# Side-chain substitutions in a nanobody against a Shewanella DUF2057 protein

The target was a DUF2057 family protein from Shewanella.

Target sequence: MKSTIRFFTAITMSLATLGAHAATLTVGDNLMIESVNGKVVENQPATLGEGTHLVELRFSDRYYTNAGSSGTWVQSAPLFTQVTVTQNEVLQLATPELKTEADARQYVKQPRVLVSSDTGRNEQLQLNTQAQLMTQLLTRS

Starting nanobody (numbered sequentially, not by an antibody scheme): QVQLVESGGGLVQAGGSLRLSCAASGSVYRIKWMGWYRQAPGKQRELVAAIRKSGRKHYADSVKGRFTLSRDNAKNTVYLQMNSLKPEDTAVYYCNVDSFSDYWGQGTQVTVSS

Computed backbone of the complex, before any changes:
Amino acid sequence: MKSTIRFFTAITMSLATLGAHAATLTVGDNLMIESVNGKVVENQPATLGEGTHLVELRFSDRYYTNAGSSGTWVQSAPLFTQVTVTQNEVLQLATPELKTEADARQYVKQPRVLVSSDTGRNEQLQLNTQAQLMTQLLTRS
Amino acid sequence: QVQLVESGGGLVQAGGSLRLSCAASGSVYRIKWMGWYRQAPGKQRELVAAIRKSGRKHYADSVKGRFTLSRDNAKNTVYLQMNSLKPEDTAVYYCNVDSFSDYWGQGTQVTVSS
């Protein structure tokens, strides 16, 4: 049995269970939630009403390739995706496994997140830069 | 906008032990790595150990097996247990946290006498 997310779920559920129908969103250790619908997020879990939200994320990690060295940062620009949630859903976004600096540098060229949920979702969302998001918005009718 | 409070340095005989601690406050949500660097006189600052919220750790080769880094996420505090100390471990030890930029403590002196 793979139990990779169950402890995160327990922590996030404490905020969502009392008197609200809100969903909760957490992200993996190498991600940060910057904003939801343009409103700055100062902590996780983020509380989401049912529906679709524009979520801003950042990827940031440090890779130690040689003993004694200070390591190398790999960081993304702000990244955006639309996340649709249902009432009381507990949702987590994570990167694929990124073992090396090279993996991370490849990742930030075409970033995506794995979506898991207490409702059984197991899907992938592409992440877009601000420029890519604006292009998508301008070309949709 | 992270403030760091370090403690635990001092003078110790070779073979002895010290425990350093560093507590972070302020905008702590964005902290990814916490850890320690050290700088001996006339040398460049070097990484000693770093730890993520997940518990993933990295140690410099020179301290592996002798130093143990741990992290209390609820208190945003890291602890460096330094065992089997050697004179070459003598340095100013700096707490470091990473929050898209590095934040540094004021440093605490560790002196290991022979």

All structures and outcomes described here were predicted by computation, and none was measured in an experiment.

## 1. Arg30→Ile

Arg30→Ile, in the binder's CDR1, made the modelled interaction much weaker. Arg30 had formed a salt bridge with target Glu34 and rested against target Met32. The mutant could not be placed reliably, so its contacts were unknown. Isoleucine is short and uncharged, which made the loss of the charge pair a plausible cause. The starting design remained the parent sequence.

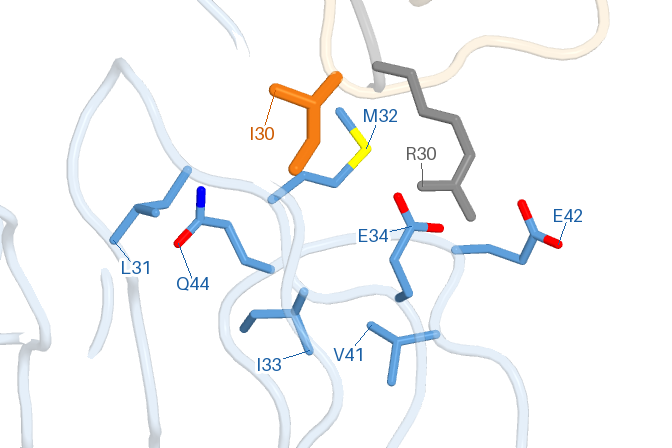
Arg30→Ile laid onto the earlier design's pose near target Met32 and Glu34, with the old side chain gray, the new one orange and target residues blue. Only one of the repeated predictions is pictured each time, with dashes for its possible hydrogen bonds; a bond that most other predictions lack is treated as absent in the text.

## 2. Asp98→Gly

With Asp98→Gly in CDR3, the modelled interaction stayed about the same. Asp98 had lain against target Trp73, which glycine hardly reached. The backbone of binder Ser99 gained hydrogen bonds to target Ser60 and Gln75, while binder Arg52 lost its salt bridge to target Asp29. Gains and losses may have cancelled, and the substitution was not kept.

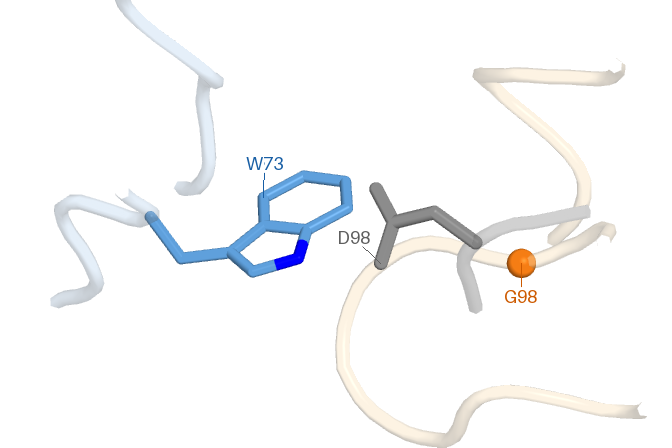
Asp98→Gly beside target Trp73.

## 3. Ala50→Pro

Ala50→Pro in CDR2 weakened the modelled interaction. Alanine had sat against target Tyr64, but no dependable binding arrangement emerged for the mutant. Proline restricts the backbone and lacks an amide hydrogen, so it may have distorted this part of the binder. Ala50 stayed.

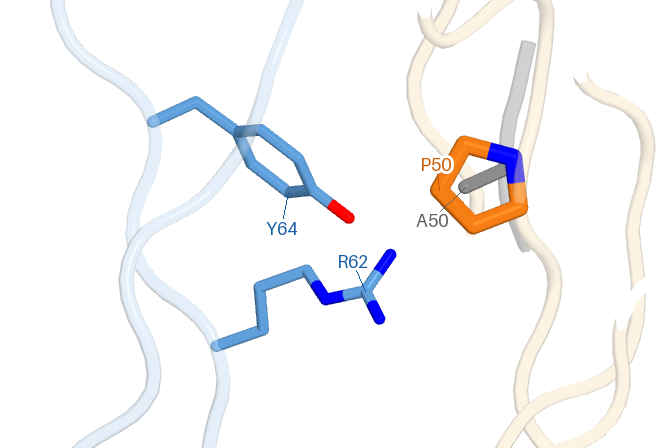
Ala50→Pro near target Arg62 and Tyr64.

## 4. Lys53→Arg/Phe100→Tyr

The pair Lys53→Arg/Phe100→Tyr strengthened the modelled interaction, and this mutant became the parent sequence. In CDR2, Lys53 had only grazed target Asp29, whereas arginine hydrogen-bonded to the backbone of target Gly28 and Leu31. Its broad guanidinium group is well suited to reaching backbone carbonyls.

In CDR3, Phe100 had lain against target Met32, Arg58 and Ser60. Tyrosine instead leaned on target Glu34 and hydrogen-bonded to it, something a phenylalanine side chain cannot do. Some contacts elsewhere disappeared, including that of binder His58 with target Tyr64. This mutant alone could not show which substitution mattered.

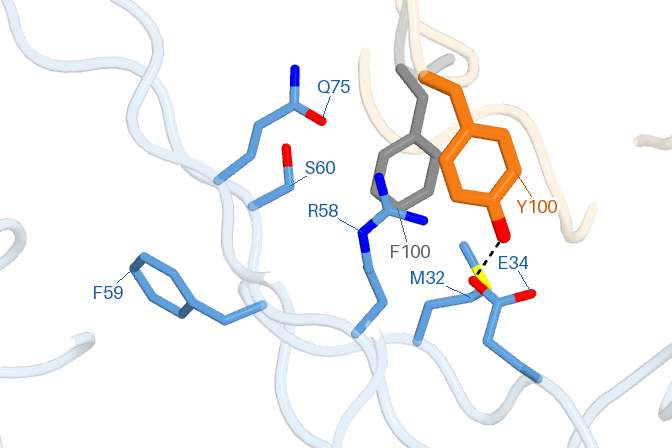
Phe100→Tyr among target Met32, Glu34, Arg58 and Ser60.

## 5. Arg30→Phe

After Arg30→Phe, the modelled interaction was far weaker. In the parent sequence, Arg30 paired with target Glu34 and hydrogen-bonded to the backbone of target Val41. A phenyl ring can do neither, although the mutant's placement was too uncertain to inspect. Together with the isoleucine result, this suggested that hydrophobic bulk could not replace arginine's polar tip, and Arg30 was retained.

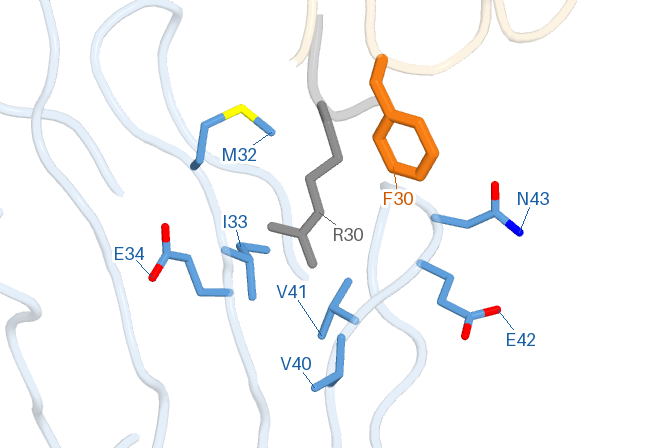
Arg30→Phe near target Met32, Glu34 and Val41.

## 6. Tyr29→Glu/Lys32→Arg

Tyr29→Glu/Lys32→Arg, both in CDR1, weakened the modelled interaction sharply and was discarded. Tyr29 had spread across target Met32, Glu42, Asn43 and Gln44 and hydrogen-bonded to the backbone of target Ile33. Glutamate merely brushed target Asn43. Arg32 preserved lysine's contact with target Met32 and its bond to the target Ser60 backbone, but lost the bond to the target Asp29 backbone.

Removing the ring and bringing a negative charge near target Glu42 could explain the drop, though the substitutions were not tested separately.

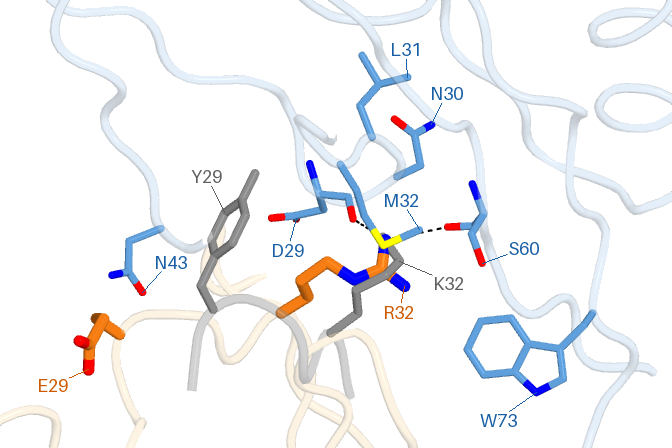
Tyr29→Glu/Lys32→Arg with target Asp29, Met32, Asn43 and Ser60.

## 7. Arg30→Val/Trp33→Thr

Another CDR1 pair, Arg30→Val/Trp33→Thr, gave a weaker modelled interaction. Valine settled against target Met32 but gave up arginine's links to target Glu34 and Val41. Trp33 had covered target Arg62 and Tyr64, while the much smaller threonine scarcely reached that tyrosine. Either loss could have contributed, and a restored contact between binder His58 and target Tyr64 apparently did not compensate. Neither substitution was carried forward.

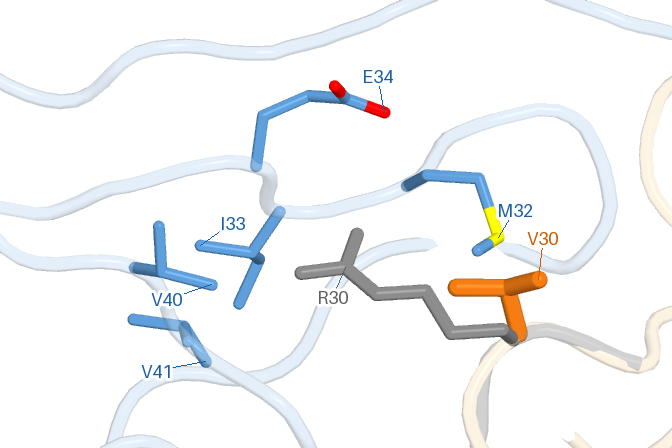
Arg30→Val beside target Met32, Glu34 and Val41.

## 8. Tyr29→Leu

Tyr29→Leu left the modelled interaction essentially unchanged. Leucine made only glancing contact with target Glu42 and Asn43, losing tyrosine's broad footprint and its hydrogen bond to the target Ile33 backbone. The contacts did not explain why this cost so little, a reminder that a well-connected residue need not be indispensable. The parent sequence kept Tyr29.

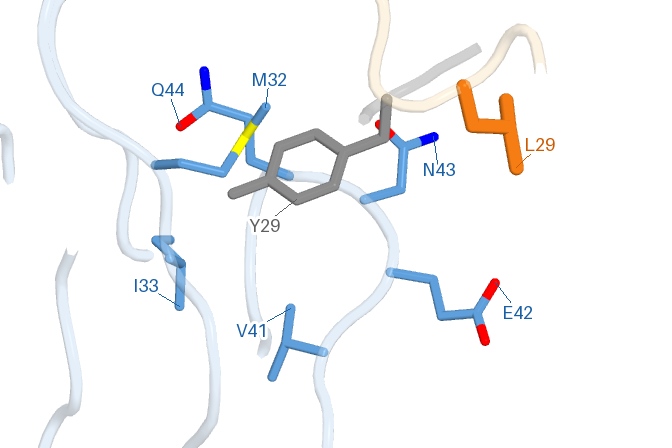
Tyr29→Leu near target Met32, Ile33, Glu42, Asn43 and Gln44.

## 9. Lys32→Phe

With Lys32→Phe, the modelled interaction got stronger, and the substitution joined the parent sequence. Lysine had hydrogen-bonded to the backbone of target Asp29 and Ser60 while lying along target Met32 and Ser60. Phenylalanine gave up those bonds and fitted against target Asn30, Met32 and Ser60.

Nearby, binder Arg30 gained a salt bridge to target Glu42, and binder Trp33 a hydrogen bond to target Asp61. The ring probably filled this site better than a flexible chain and may have helped seat its neighbours.

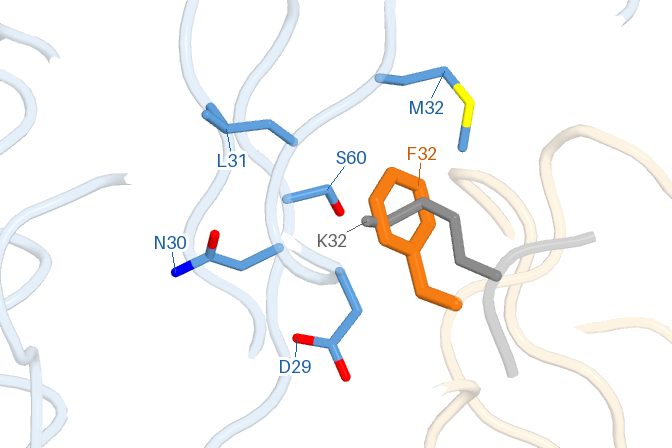
Lys32→Phe among target Asn30, Met32 and Ser60.

## 10. Arg53→Lys

The reversion Arg53→Lys made little difference to the modelled interaction, so Arg53 stayed. Arginine's hydrogen bonds to the backbone of target Gly28, Asp29 and Leu31 gave way to faint contact with target Asp29 and Met32. Those bonds apparently added little net benefit. This pointed to Tyr100 as the likelier source of the gain in mutant 4, although the background now included Phe32.

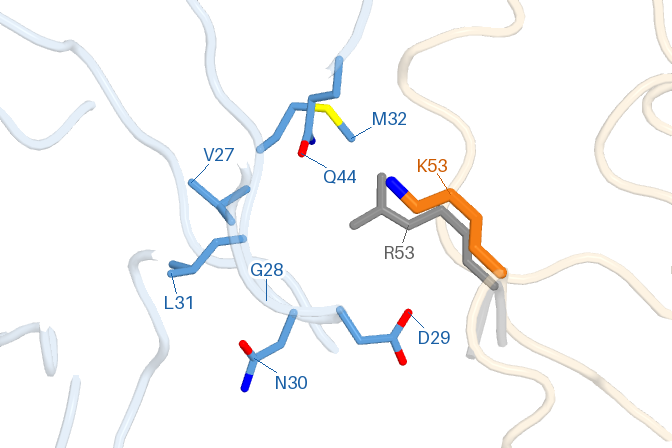
Arg53→Lys beside target Gly28, Asp29, Leu31 and Met32.

## 11. Asp102→Gly

Asp102→Gly in CDR3 produced a much weaker modelled interaction and was dropped. Aspartate had formed a salt bridge with target Arg62, whereas glycine had no consistent partner. Binder Arg30, Trp33 and Arg52 also lost polar links to target Glu42, Asp61 and Asp29, respectively. The damage may therefore have gone beyond the local charge pair, with glycine's flexibility altering how the binder sat.

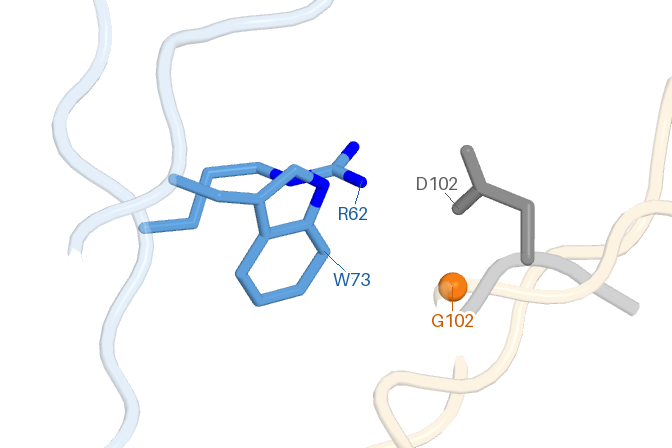
Asp102→Gly near target Arg62 and Trp73.

## 12. Tyr29→Phe/Tyr100→Phe

Tyr29→Phe/Tyr100→Phe removed a hydroxyl from each ring, and the modelled interaction became far weaker. Phe29 still met target Glu42 and Asn43 but lost the rest of tyrosine's footprint, including the bond to the target Ile33 backbone. Phe100 lay against target Met32, Arg58 and Ser60, without the former hydrogen bonds to target Glu34 and Gln75.

Since leucine had been tolerated at binder position 29, the change at 100 was the more likely cause, but it was not isolated. Both tyrosines were retained.

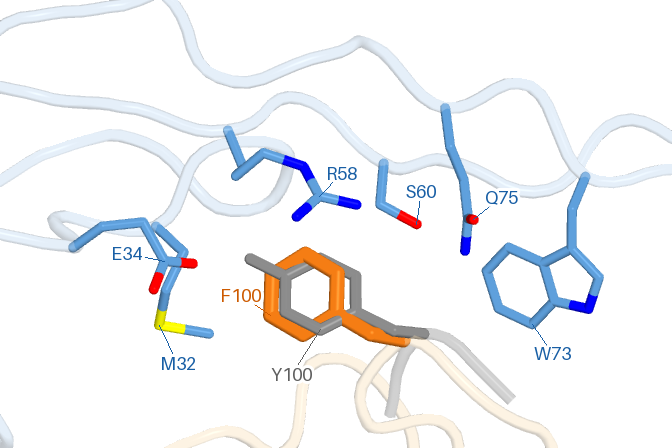
Tyr100→Phe with target Met32, Glu34, Arg58, Ser60 and Gln75.

## 13. Arg53→Tyr/Arg56→Ile

In CDR2, Arg53→Tyr/Arg56→Ile greatly weakened the modelled interaction. Arg53 had bonded to the target backbone around Asp29, and Arg56 had just reached target Asp61. The mutant gave no trustworthy pose for comparison. Removing positive charge near these acidic residues was a possible cause, consistent with the earlier tolerance of lysine at 53. The parent sequence kept both arginines.

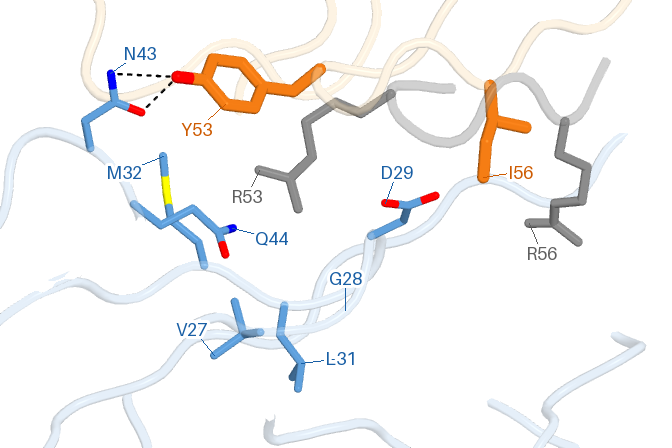
Arg53→Tyr/Arg56→Ile near target Gly28, Asp29 and Leu31.

## 14. Phe32→Gln

Phe32→Gln left the modelled interaction much weaker and was not adopted. Glutamine behaved much like the original lysine, touching target Met32 and hydrogen-bonding to the backbone of target Asp29 and Ser60. The ring's fit against target Asn30 and Ser60 was gone, as were the links from binder Arg30 to target Glu42 and from binder Trp33 to target Asp61. Here, aromatic surface again seemed more valuable than hydrogen bonds.

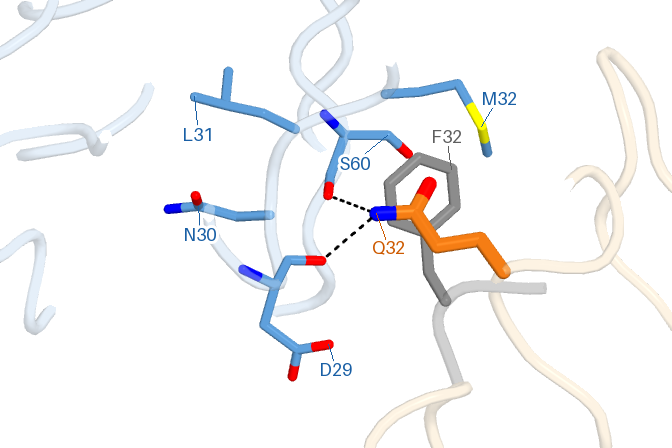
Phe32→Gln among target Asp29, Asn30, Met32 and Ser60.

## 15. Val28→Thr/Trp33→Glu

Val28→Thr/Trp33→Glu in CDR1 yielded a stronger modelled interaction, and both substitutions entered the parent sequence. Neither valine nor threonine at 28 made lasting contact with the target. Trp33 had hydrogen-bonded to target Asp61 and rested on target Tyr64, while glutamate formed a salt bridge with target Arg62 and a hydrogen bond to target Tyr64.

Binder Arg56 also replaced Arg52 as the salt-bridge partner of target Asp29. The new charge pair at Glu33 offered the simplest explanation, but an indirect contribution from Thr28 could not be excluded.

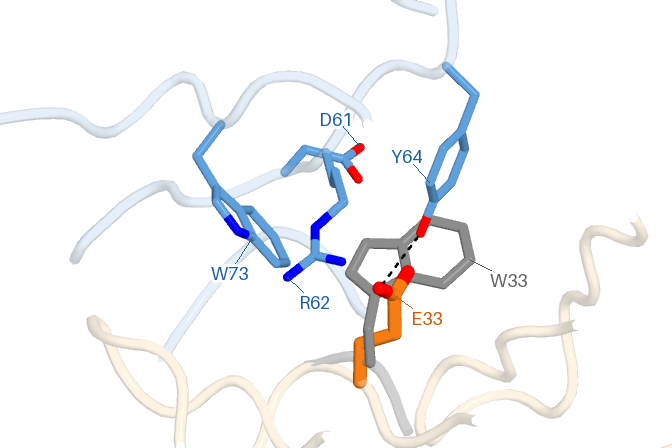
Trp33→Glu beside target Asp61, Arg62, Tyr64 and Trp73.

## 16. Tyr29→Gly/Ile31→Asp

Following Tyr29→Gly/Ile31→Asp, the modelled interaction weakened greatly, and the parent sequence was left as it was. Glycine reduced tyrosine's broad contacts and hydrogen bonds to a slight touch on target Glu42. At binder position 31, both isoleucine and aspartate only skimmed target Met32. Between the substitutions, binder Arg30 lost its salt bridge to target Glu42. Lost surface, a looser CDR1 and added negative charge near an acidic patch were all possible causes.

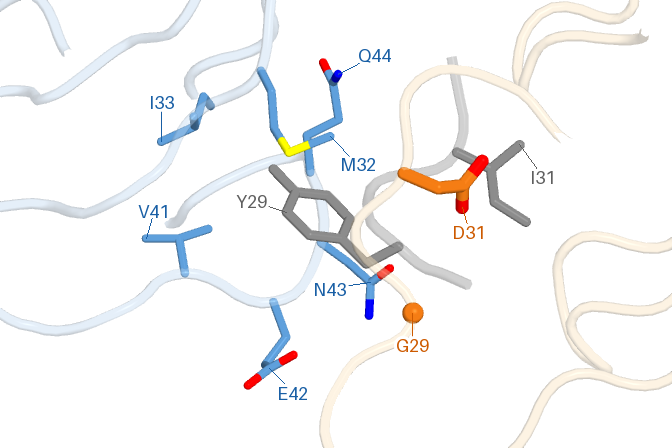
Tyr29→Gly/Ile31→Asp with target Met32, Glu42, Asn43 and Gln44.

## 17. Glu33→Leu/Asp102→Ser

Glu33→Leu/Asp102→Ser held the modelled interaction at about the same strength and was not carried forward. Both acidic residues had formed salt bridges with target Arg62. Leucine now leaned against that arginine and serine hydrogen-bonded to it, while binder Phe32 traded target Asn30, Leu31 and Met32 for target Asp61 and Trp73. It appeared that neutral side chains could serve here if they still engaged the arginine, as Gly102 had not.

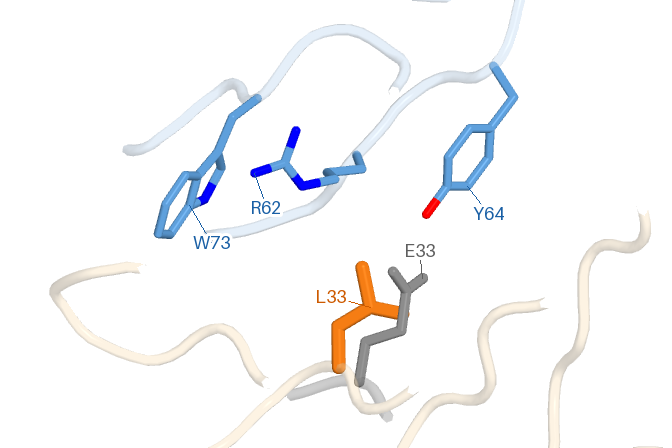
Glu33→Leu near target Arg62, Tyr64 and Trp73.

## 18. Asp98→Arg

The CDR3 charge reversal Asp98→Arg strengthened the modelled interaction and was kept. Both side chains lay against target Trp73, but arginine's long chain and flat, positive tip may have suited the indole ring better than aspartate or glycine did. Binder Phe32 also reached that tryptophan, and framework Leu47 gained contact with target Ser70. The predicted gain came even though binder Asp102 lost its salt bridge to target Arg62 and binder Glu33 its hydrogen bond to target Tyr64.

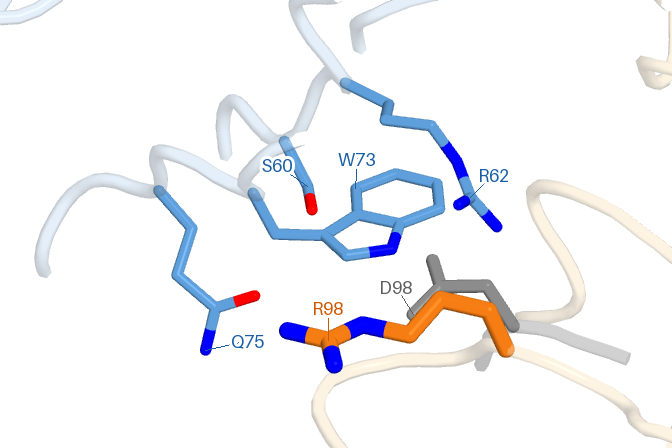
Asp98→Arg among target Ser60, Arg62, Trp73 and Gln75.

## The final design and what the predictions favored

Mutant 18 was the best design overall, carrying Val28→Thr/Lys32→Phe/Trp33→Glu/Lys53→Arg/Asp98→Arg/Phe100→Tyr. Its modelled interaction was far stronger than the starting nanobody's, and its interface was predicted with confidence.

Final sequence: QVQLVESGGGLVQAGGSLRLSCAASGSTYRIFEMGWYRQAPGKQRELVAAIRRSGRKHYADSVKGRFTLSRDNAKNTVYLQMNSLKPEDTAVYYCNVRSYSDYWGQGTQVTVSS

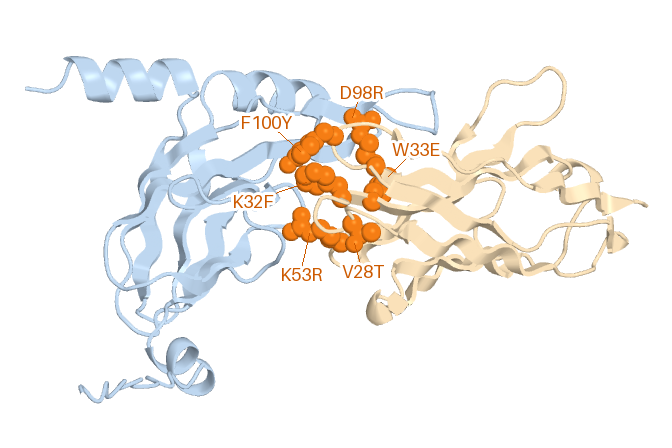
The whole final complex, with the target pale blue, the binder pale orange and side chains that differ from the start shown as orange spheres.

The predictions most clearly favored an arginine at binder position 30, facing target Glu34 and Glu42, and an aromatic ring at 32, over target Asn30, Met32 and Ser60. They also preferred arginine at binder position 98, against target Trp73. Single substitutions supported each of these choices.

Paired substitutions gave less direct support for binder Tyr100, which hydrogen-bonded to target Glu34, and for positive charge in CDR2 near target Asp29, with arginine or lysine serving at 53. Binder positions 33 and 102 fared well with side chains able to engage target Arg62, either as acids or as the leucine and serine pair. At binder position 29, tyrosine and leucine performed similarly.

The predictions disfavored hydrophobic replacements for binder Arg30, proline at 50, glutamine at 32 and glycine at 102. They also went against combinations that replaced Tyr29 while putting an acid at 29 or 31, stripped the hydroxyls from Tyr29 and Tyr100, or removed the positive charges at both 53 and 56.